# Fitting a minibinder to holo-[acyl-carrier-protein] synthase

The surface this binder covers on holo-[acyl-carrier-protein] synthase is a set of β-strands rich in valine and isoleucine, bordered by helices and loops bearing charged and aromatic side chains. The 92-residue minibinder meets it with strands of its own.

Target sequence: MVIGVGVDIVKVVRVKKIVEEWGDVFLNRIFSKEELDSFYRGKIYYQQIAGRFAAKEAIMKAIPQRYGIWFKDIIILHHPDGAPYCKFTKDIEIEIFISITHIEEYAIACVVAQKGS

Starting binder: ETKTKIYEERTPFYLKELNQILYLDVKIVDTTDDDGEEVEVTATGTYEDSNGKIHELVASAIESDDDDVKRKVEADINLNGKKKKYKVYEIQ

Predicted structure:
């Protein structure tokens, strides 16, 4: 049963500016060490950050606020084939399905939240 | 001086674990002036769940880089005819 949908947008250049100004202060507030270690440090570094940041915001929109989910409660990684997935640091019986896409200079995330049958 | 860019595109969102593609009509309005930049996105469309039920999707978000304007996140989600609004909150 679908319980929520979330969409969010982040401009990649804005993420770059924040990271250049705040560095680890921003990154450690938003991402776990496991996530930070997973980022490719080349040409798409800021695109990856922007995409996952947008995805976390979309997840928080898709889930009822009573669950009290914040950025660090959400861990977003990739399967070996590159598809994103989510796990939570809390026990939550909600399935999260994520798509991250890039249009021009923007990262856009779409999230569907479901409960099991 | 105000500069506005508008992007409109029917955008596929691949939900690989569901083996589905969501086609959403995405509109991005990017407004820049001397005080900063504001980006608004709207996404509309439909989603068919695993039971074959069709859900109507309407979502939007606003992002600003102005230091004097706190980040505002606002979403209208129409799920089964019910609209939900999210709390405005600050980042930093």
């Amino acid at each position: 049963m679908v319980i929520g949908v979330g969409v969010d947008i982040v401009k990649v250049v804005r993420v770059k500016k924040i990271v250049e100004e705040w560095g680890d202060v921003f990154l450690n507030r938003i991402f776990s060490k496991e996530e930070l270690d997973s980022f490719y440090r080349g040409k798409i570094y800021y695109q990856q950050i922007a995409g996952r940041f947008a995805a976390k915001e979309a997840i928080m929109k898709a889930i009822p606020q009573r669950y009290g989910i914040w950025f660090k409660d959400i861990i977003i990684l990739h399967h070996p084939d590159g598809a994103p997935y989510c796990k939570f640091t809390k026990d939550i019986e909600i399935e999260i399905f994520i798509s991250i896409t890039h249009i021009e200079e923007y990262a856009i995330a779409c999230v569907v939240a479901q409960k099991g049958s | 001086e105000t500069k506005t860019k508008i992007y409109e595109e029917r955008t596929p969102f691949y939900l690989k674990e569901l083996n589905q593609i969501l086609y959403l009509d995405v509109k991005i309005v990017d407004t820049t002036d001397d005080d900063g930049e504001e980006v608004e996105v709207t996404a509309t469309g439909t989603y068919e769940d695993s039971n074959g039920k069709i859900h109507e999707l309407v979502a939007s978000a606003i992002e600003s880089d102005d230091d004097d304007v706190k980040r505002k996140v606002e979403a209208d989600i129409n799920l089964n005819g019910k609209k939900k609004k999210y709390k405005v909150y600050e980042i930093q």

Every structure here, and every gain, loss or tie, is a computed estimate rather than a measurement. Each round makes substitutions in the parent sequence, the best binder so far.

## 1. What do F13I, E17N, V39I and L79I do?

The modelled interface improves greatly, and this becomes the parent sequence. In a shifted pose, binder I13 keeps target S99 and C110 while trading T101 and I108 for F97. Binder loop residue 17 swaps a hydrogen bond with target H79 for bonds to E95 and Q114, which suit an uncharged amide. The larger I39 adds target I9 and K11 to its Y106 contact, while binder I79 has no lasting partner. No single substitution can claim the gain.

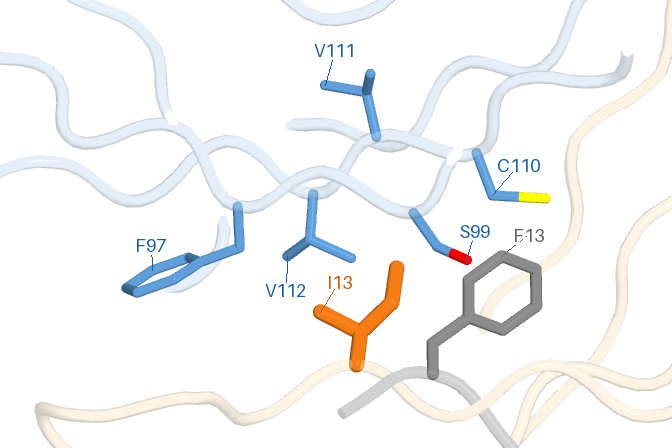
F13I near target F97, S99 and C110 (blue), with the old side chain gray, the new one orange and the old binder laid onto the new pose. The close-ups each come from a single predicted structure, whose polar contacts are dashed; the description keeps to bonds found in a majority of the models.

## 2. How do L57V, K82Q, K84I and K87Y fare?

Predicted binding is weaker. The shorter V57 still rests on target V5, and among the strand 6 replacements only Y87 grazes the target, at Q65. The pose moves, but the contacts offer no clear explanation.

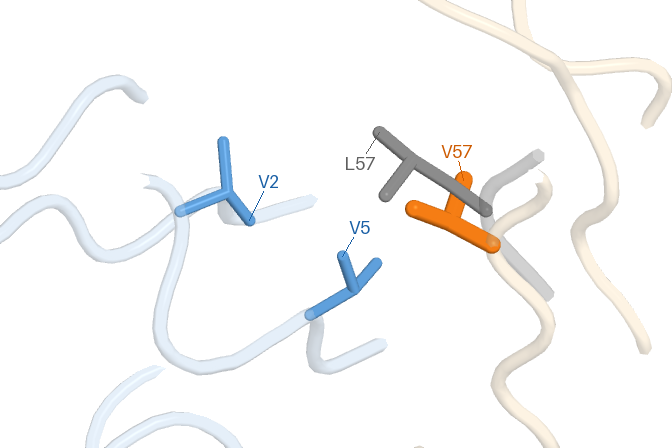
L57V beside target V2 and V5.

## 3. What follows from I13F, I39V, D68S and K84G?

The modelled interface deteriorates. Binder F13 reaches more of the target, adding I98 and V112, but V39 loses target K11. As the pose shifts, binder K5 and Y7 let go of target residues 104–106. Binder S68 and G84 make little or no contact. Extra local packing may come at a cost elsewhere.

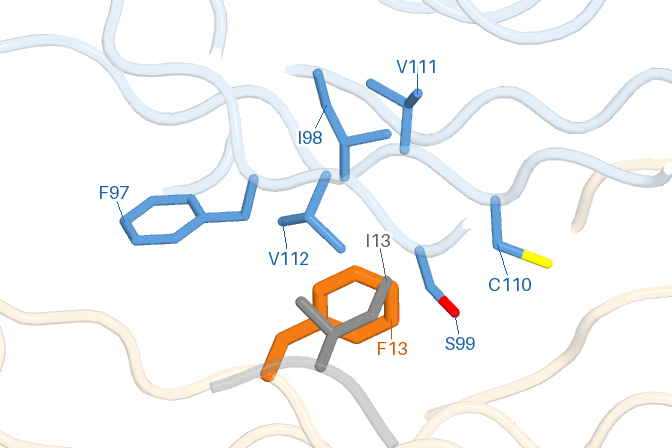
I13F among target F97, I98, S99, C110 and V112.

## 4. What about Y14I, N17D, S60D and K83Q?

The predicted effect is negative. Binder D17 loses the hydrogen bonds to target E95 and Q114 and brings a negative charge near E95. Replacing a hydrogen-bond donor with a repelling carboxylate is the likely cause, since the other three positions have at most faint contacts.

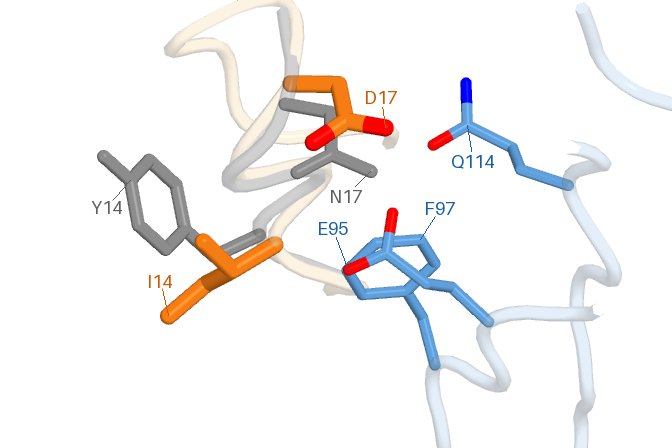
N17D and Y14I with target E95, F97 and Q114.

## 5. How do I28V, K70L and I77S compare?

Predicted binding is stronger, and all three are carried forward. On binder strand 5, L70 keeps target I18 and adds R14 and F53, plausibly because leucine suits the nonpolar parts of this helical patch. Binder V28 gives up target I108, and S77 brushes target V5.

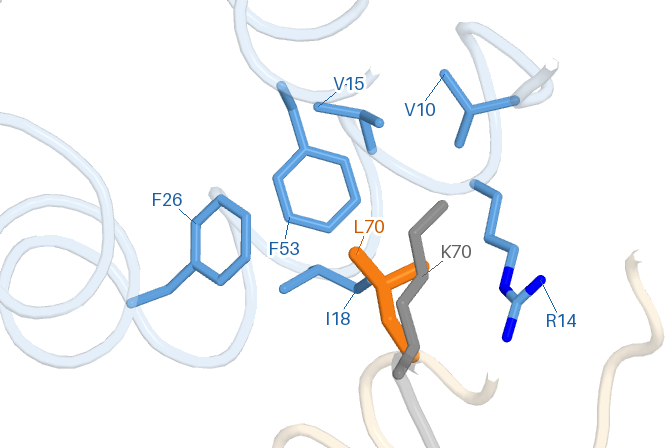
K70L near target R14, I18 and F53.

## 6. What happens with V41R, A59L and I91A?

The variant is far inferior by the score, and cannot be placed reliably on the target. In the parent sequence, V41 and A59 cover target strand residues 5–9, while I91 meets target F53 and F71. Arginine probably fits that largely nonpolar strand poorly, and alanine would cover less of the aromatic pair.

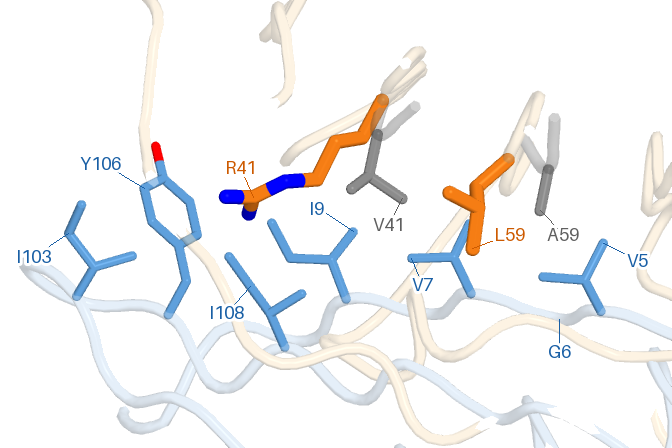
V41R and A59L laid onto the parent pose, near target V5, G6, V7 and I9.

## 7. Where do I39L, L57E, L70A and K87M lead?

They are predicted to be damaging, and the binder adopts a different pose. Binder A70 loses target I18 and F53, L39 loses target K11, and E57 sets a charge against nonpolar target V5. Any of these could matter more than the faint contact with target Q65 that M87 drops.

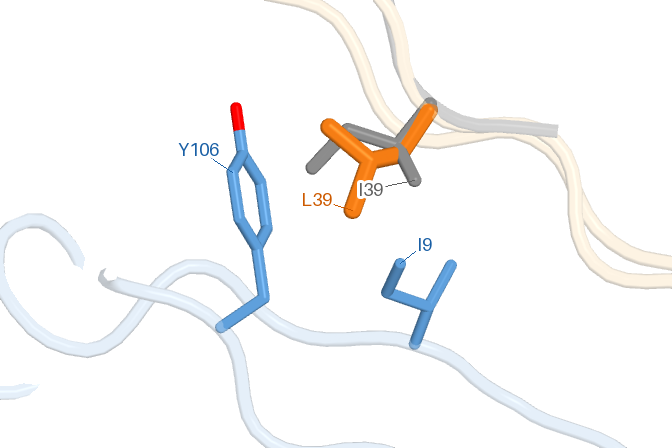
I39L with target I9 and Y106, the old binder laid onto the new pose.

## 8. What is the effect of I13E, S60A, N78E and Y89K?

Predicted binding is much weaker. Binder E13 abandons target F97 and C110, and K89 loses the tyrosine's contacts with target E57, M60, W70 and F71. Binder positions 60 and 78 remain marginal, so putting charges at two hydrophobic contacts is the likely problem.

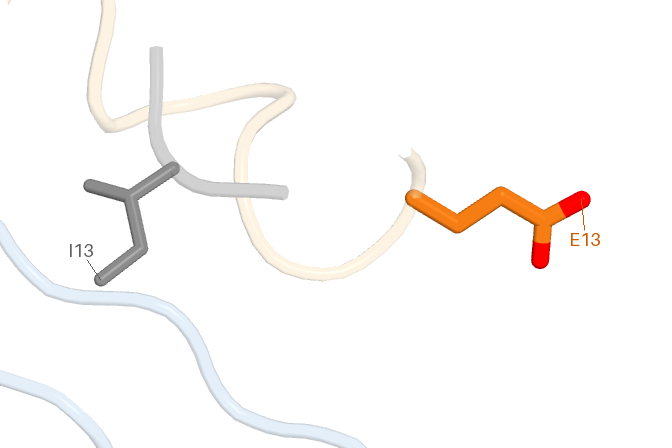
I13E, with the old binder laid onto the new pose and no target residue near enough to draw.

## 9. How does the design respond to A59L, Y86M and K87R?

It is inferior by the score. Binder M86 still meets target K61 but loses the tyrosine's hydrogen bond to its backbone, and R87 makes no lasting contact. Binder L59 stays on target V5, G6 and V7, yet nearby binder V41 and A43 lose contacts, suggesting that the extra bulk props the strands apart.

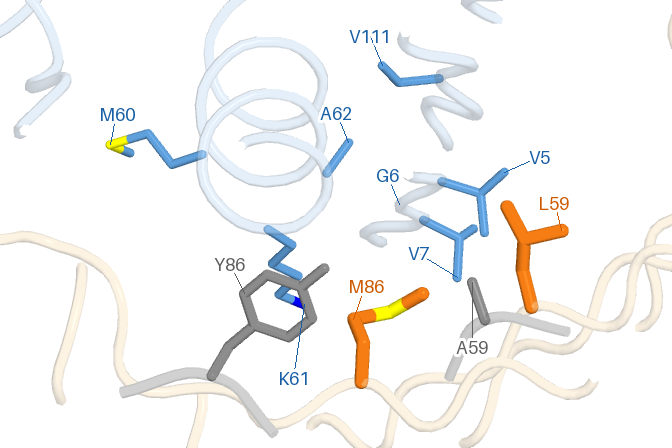
A59L and Y86M with target V5, G6, V7 and K61.

## 10. What comes of Y7M, A43V, V69G and L70Q?

They are predicted to be tolerated, with little net change, and the parent sequence stays. Binder M7 preserves packing with target E104 and Y106, and V43 adds target C110. Binder Q70 leaves the helical patch, while G69 remains off the interface. Gains and losses may cancel.

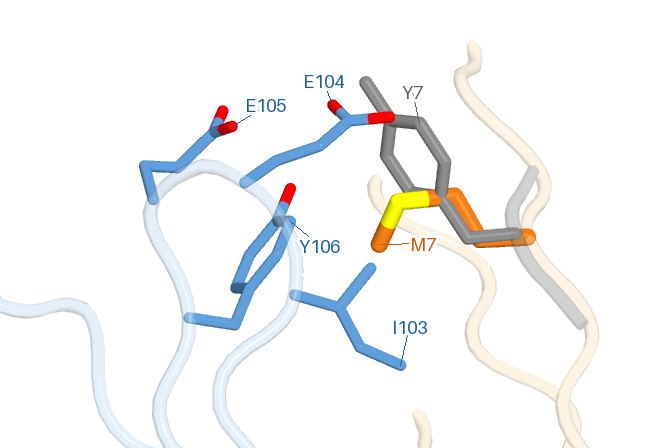
Y7M beside target E104 and Y106.

## 11. How do L15D, K16E, D30V and Y89F turn out?

The predicted effect is strongly negative, and no dependable complex emerges. Binder L15 and K16 had lain against target F97, so two acids now face a hydrophobic site near target E95. Binder V30 also cannot make the aspartate's hydrogen bond to target Y106. The part played by Y89F cannot be separated.

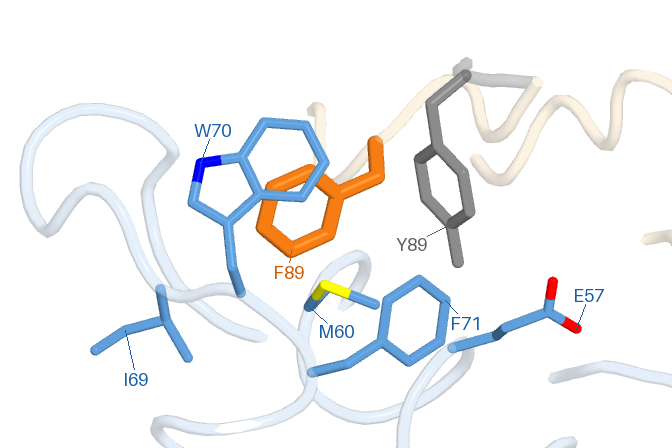
Y89F laid onto the parent pose, near target E57, M60, W70 and F71.

## 12. What do I39V, E63L and I91L bring?

The predicted effect is neutral, so none is kept. Binder L63 removes a negative charge near target D8 and E57, which may offset V39 losing target K11. Near the binder's end, residue 91 moves from target F53 and F71 to R29 and I30.

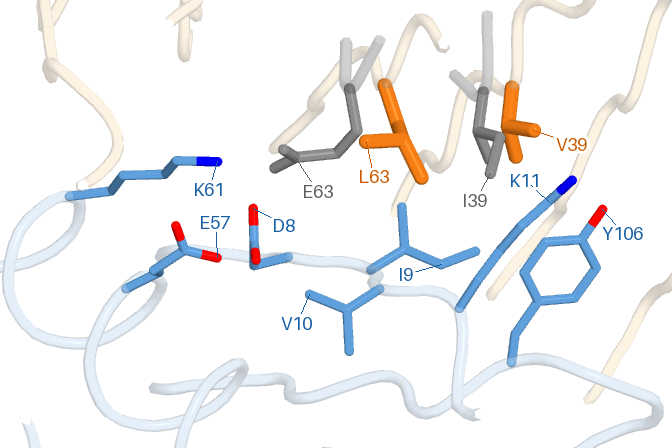
I39V and E63L with target D8, I9, K11, E57 and Y106.

## 13. What happens when A43R joins A59L?

The modelled interface deteriorates sharply, leaving the binder's placement uncertain. Both alanines had sat against target V7. A59L still allowed a defined pose in round 9, which points to the long, charged R43, alone or together with leucine.

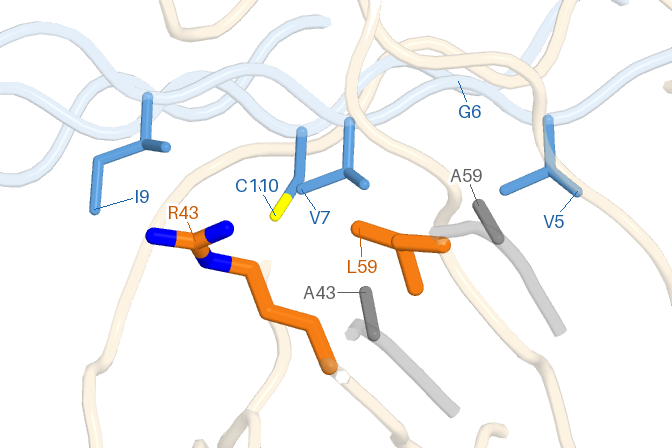
A59L and A43R laid onto the parent pose, by target V5, G6 and V7.

## 14. How about V28W, E37A, A43E and E63F?

These are predicted to be severely damaging, with no trustworthy binding mode. Binder W28 may crowd target I9 and Y106, A37 cannot form the salt bridge to target K11, and E43 would put a charge against target V7. Any relief from removing the binder's charge at 63 is apparently outweighed.

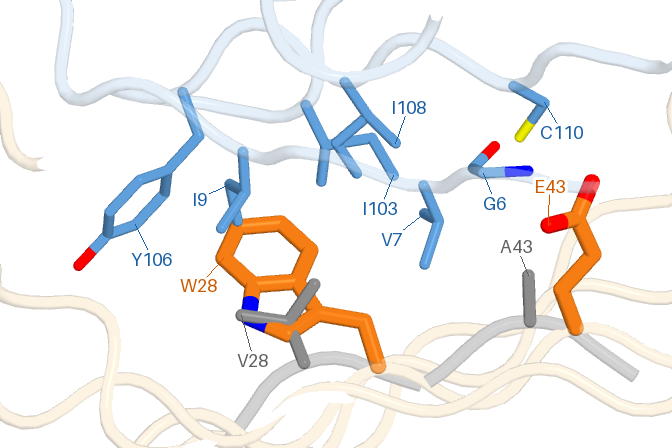
V28W and A43E near target V7, I9 and Y106.

## 15. What results from V41S, Y47F, I79M and K85M?

Predicted binding is weaker. The small, polar S41 keeps target I9 but loses V7 and D8. Binder F47 lacks the hydroxyl that bonded to the backbone of target V2, and binder M79 and M85 find no stable partners. New salt bridges to target K11 and R14 seem not to compensate.

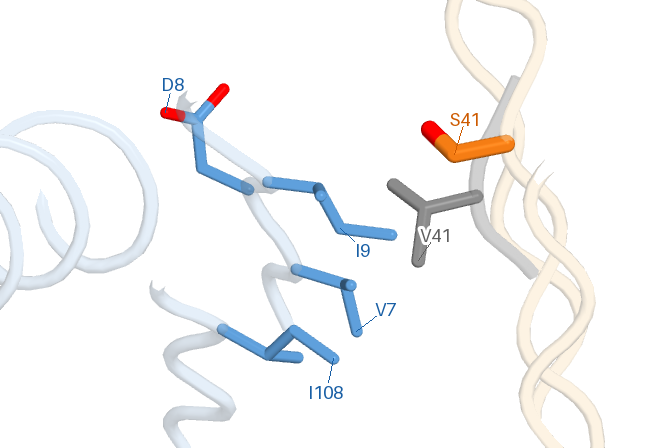
V41S beside target V7, D8 and I9.

## 16. Where do T11V, V73S, K84T and Y89F take the design?

The modelled interface improves, giving a new parent sequence. Binder V11 adds nonpolar contact with target C110, and the S73 hydroxyl bonds to target K61. These gains may outweigh T84 losing a hydrogen bond to the backbone of target I3 and F89 retaining only target M60. Y89F therefore seems unlikely to explain round 11 alone.

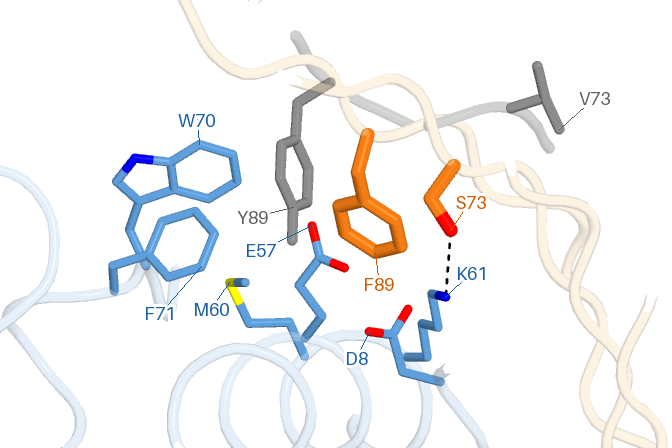
Y89F and V73S near target E57, M60 and K61.

## 17. What do N78I and K85S do?

The pair is predicted to be advantageous and is kept. On binder strand 6, S85 hydrogen-bonds to the backbone of target K61, where lysine had no lasting contact, and binder K87 settles against target Q65. Binder residue 78 only skims target V5 before and after, so serine offers the more visible explanation, though it is not tested alone.

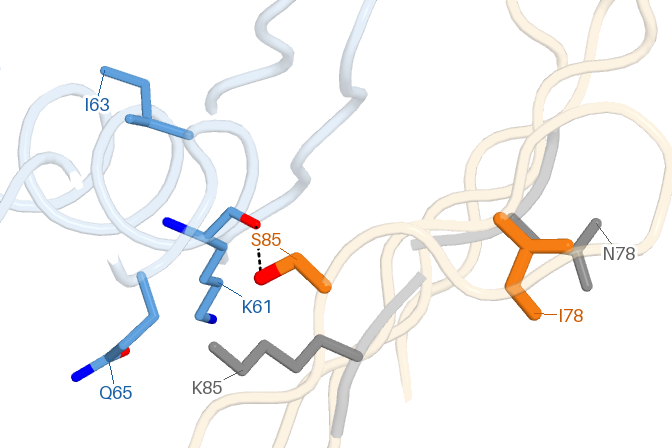
K85S and N78I with target K61, I63 and Q65.

## What this target wants from a binder

The best design comes from round 17 and also carries the substitutions of rounds 1, 5 and 16. It is far superior to the start by the score, with a confidently predicted interface.

Final binder: ETKTKIYEERVPIYLKNLNQILYLDVKVVDTTDDDGEEIEVTATGTYEDSNGKIHELVASAIESDDDDVLRKSEADSIINGKKTSYKVFEIQ

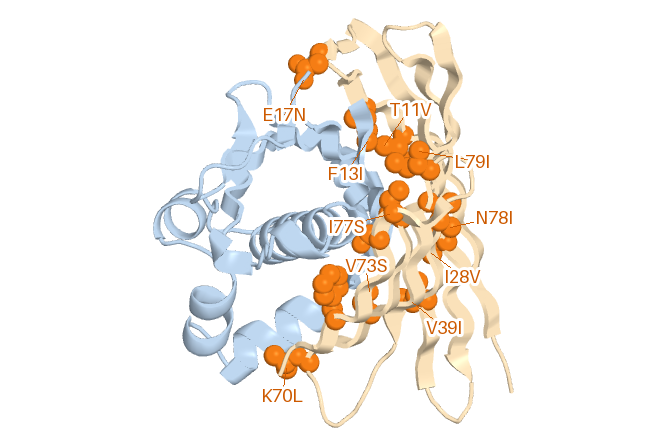
The final complex, with the target pale blue, the binder pale orange and side chains that differ from the start as orange spheres.

The predictions favor a compact, nonpolar center. Binder V41, A43, L57 and A59 cover the target strand from V2 to I9, and binder I39 reaches target I9, K11 and Y106. Aliphatic binder I13 and L15 cover the patch around target F97, while hydrophobic binder L70, F89 and I91 meet the target's helices.

Around this center, they favor well-matched polar groups: binder N17 for target E95 and Q114, binder Y47 for the backbone of target V2, binder S73 and S85 for target K61, and acidic binder D30 and E37 for target K11.

The changes to avoid, inferred from grouped substitutions, are charges at binder positions 13, 15, 41, 43, 57 and 89, aspartate at 17, and extra bulk at 28 or 59. Binder positions 7, 63 and 91 appear more accommodating, at least to methionine at the first and leucine at the other two.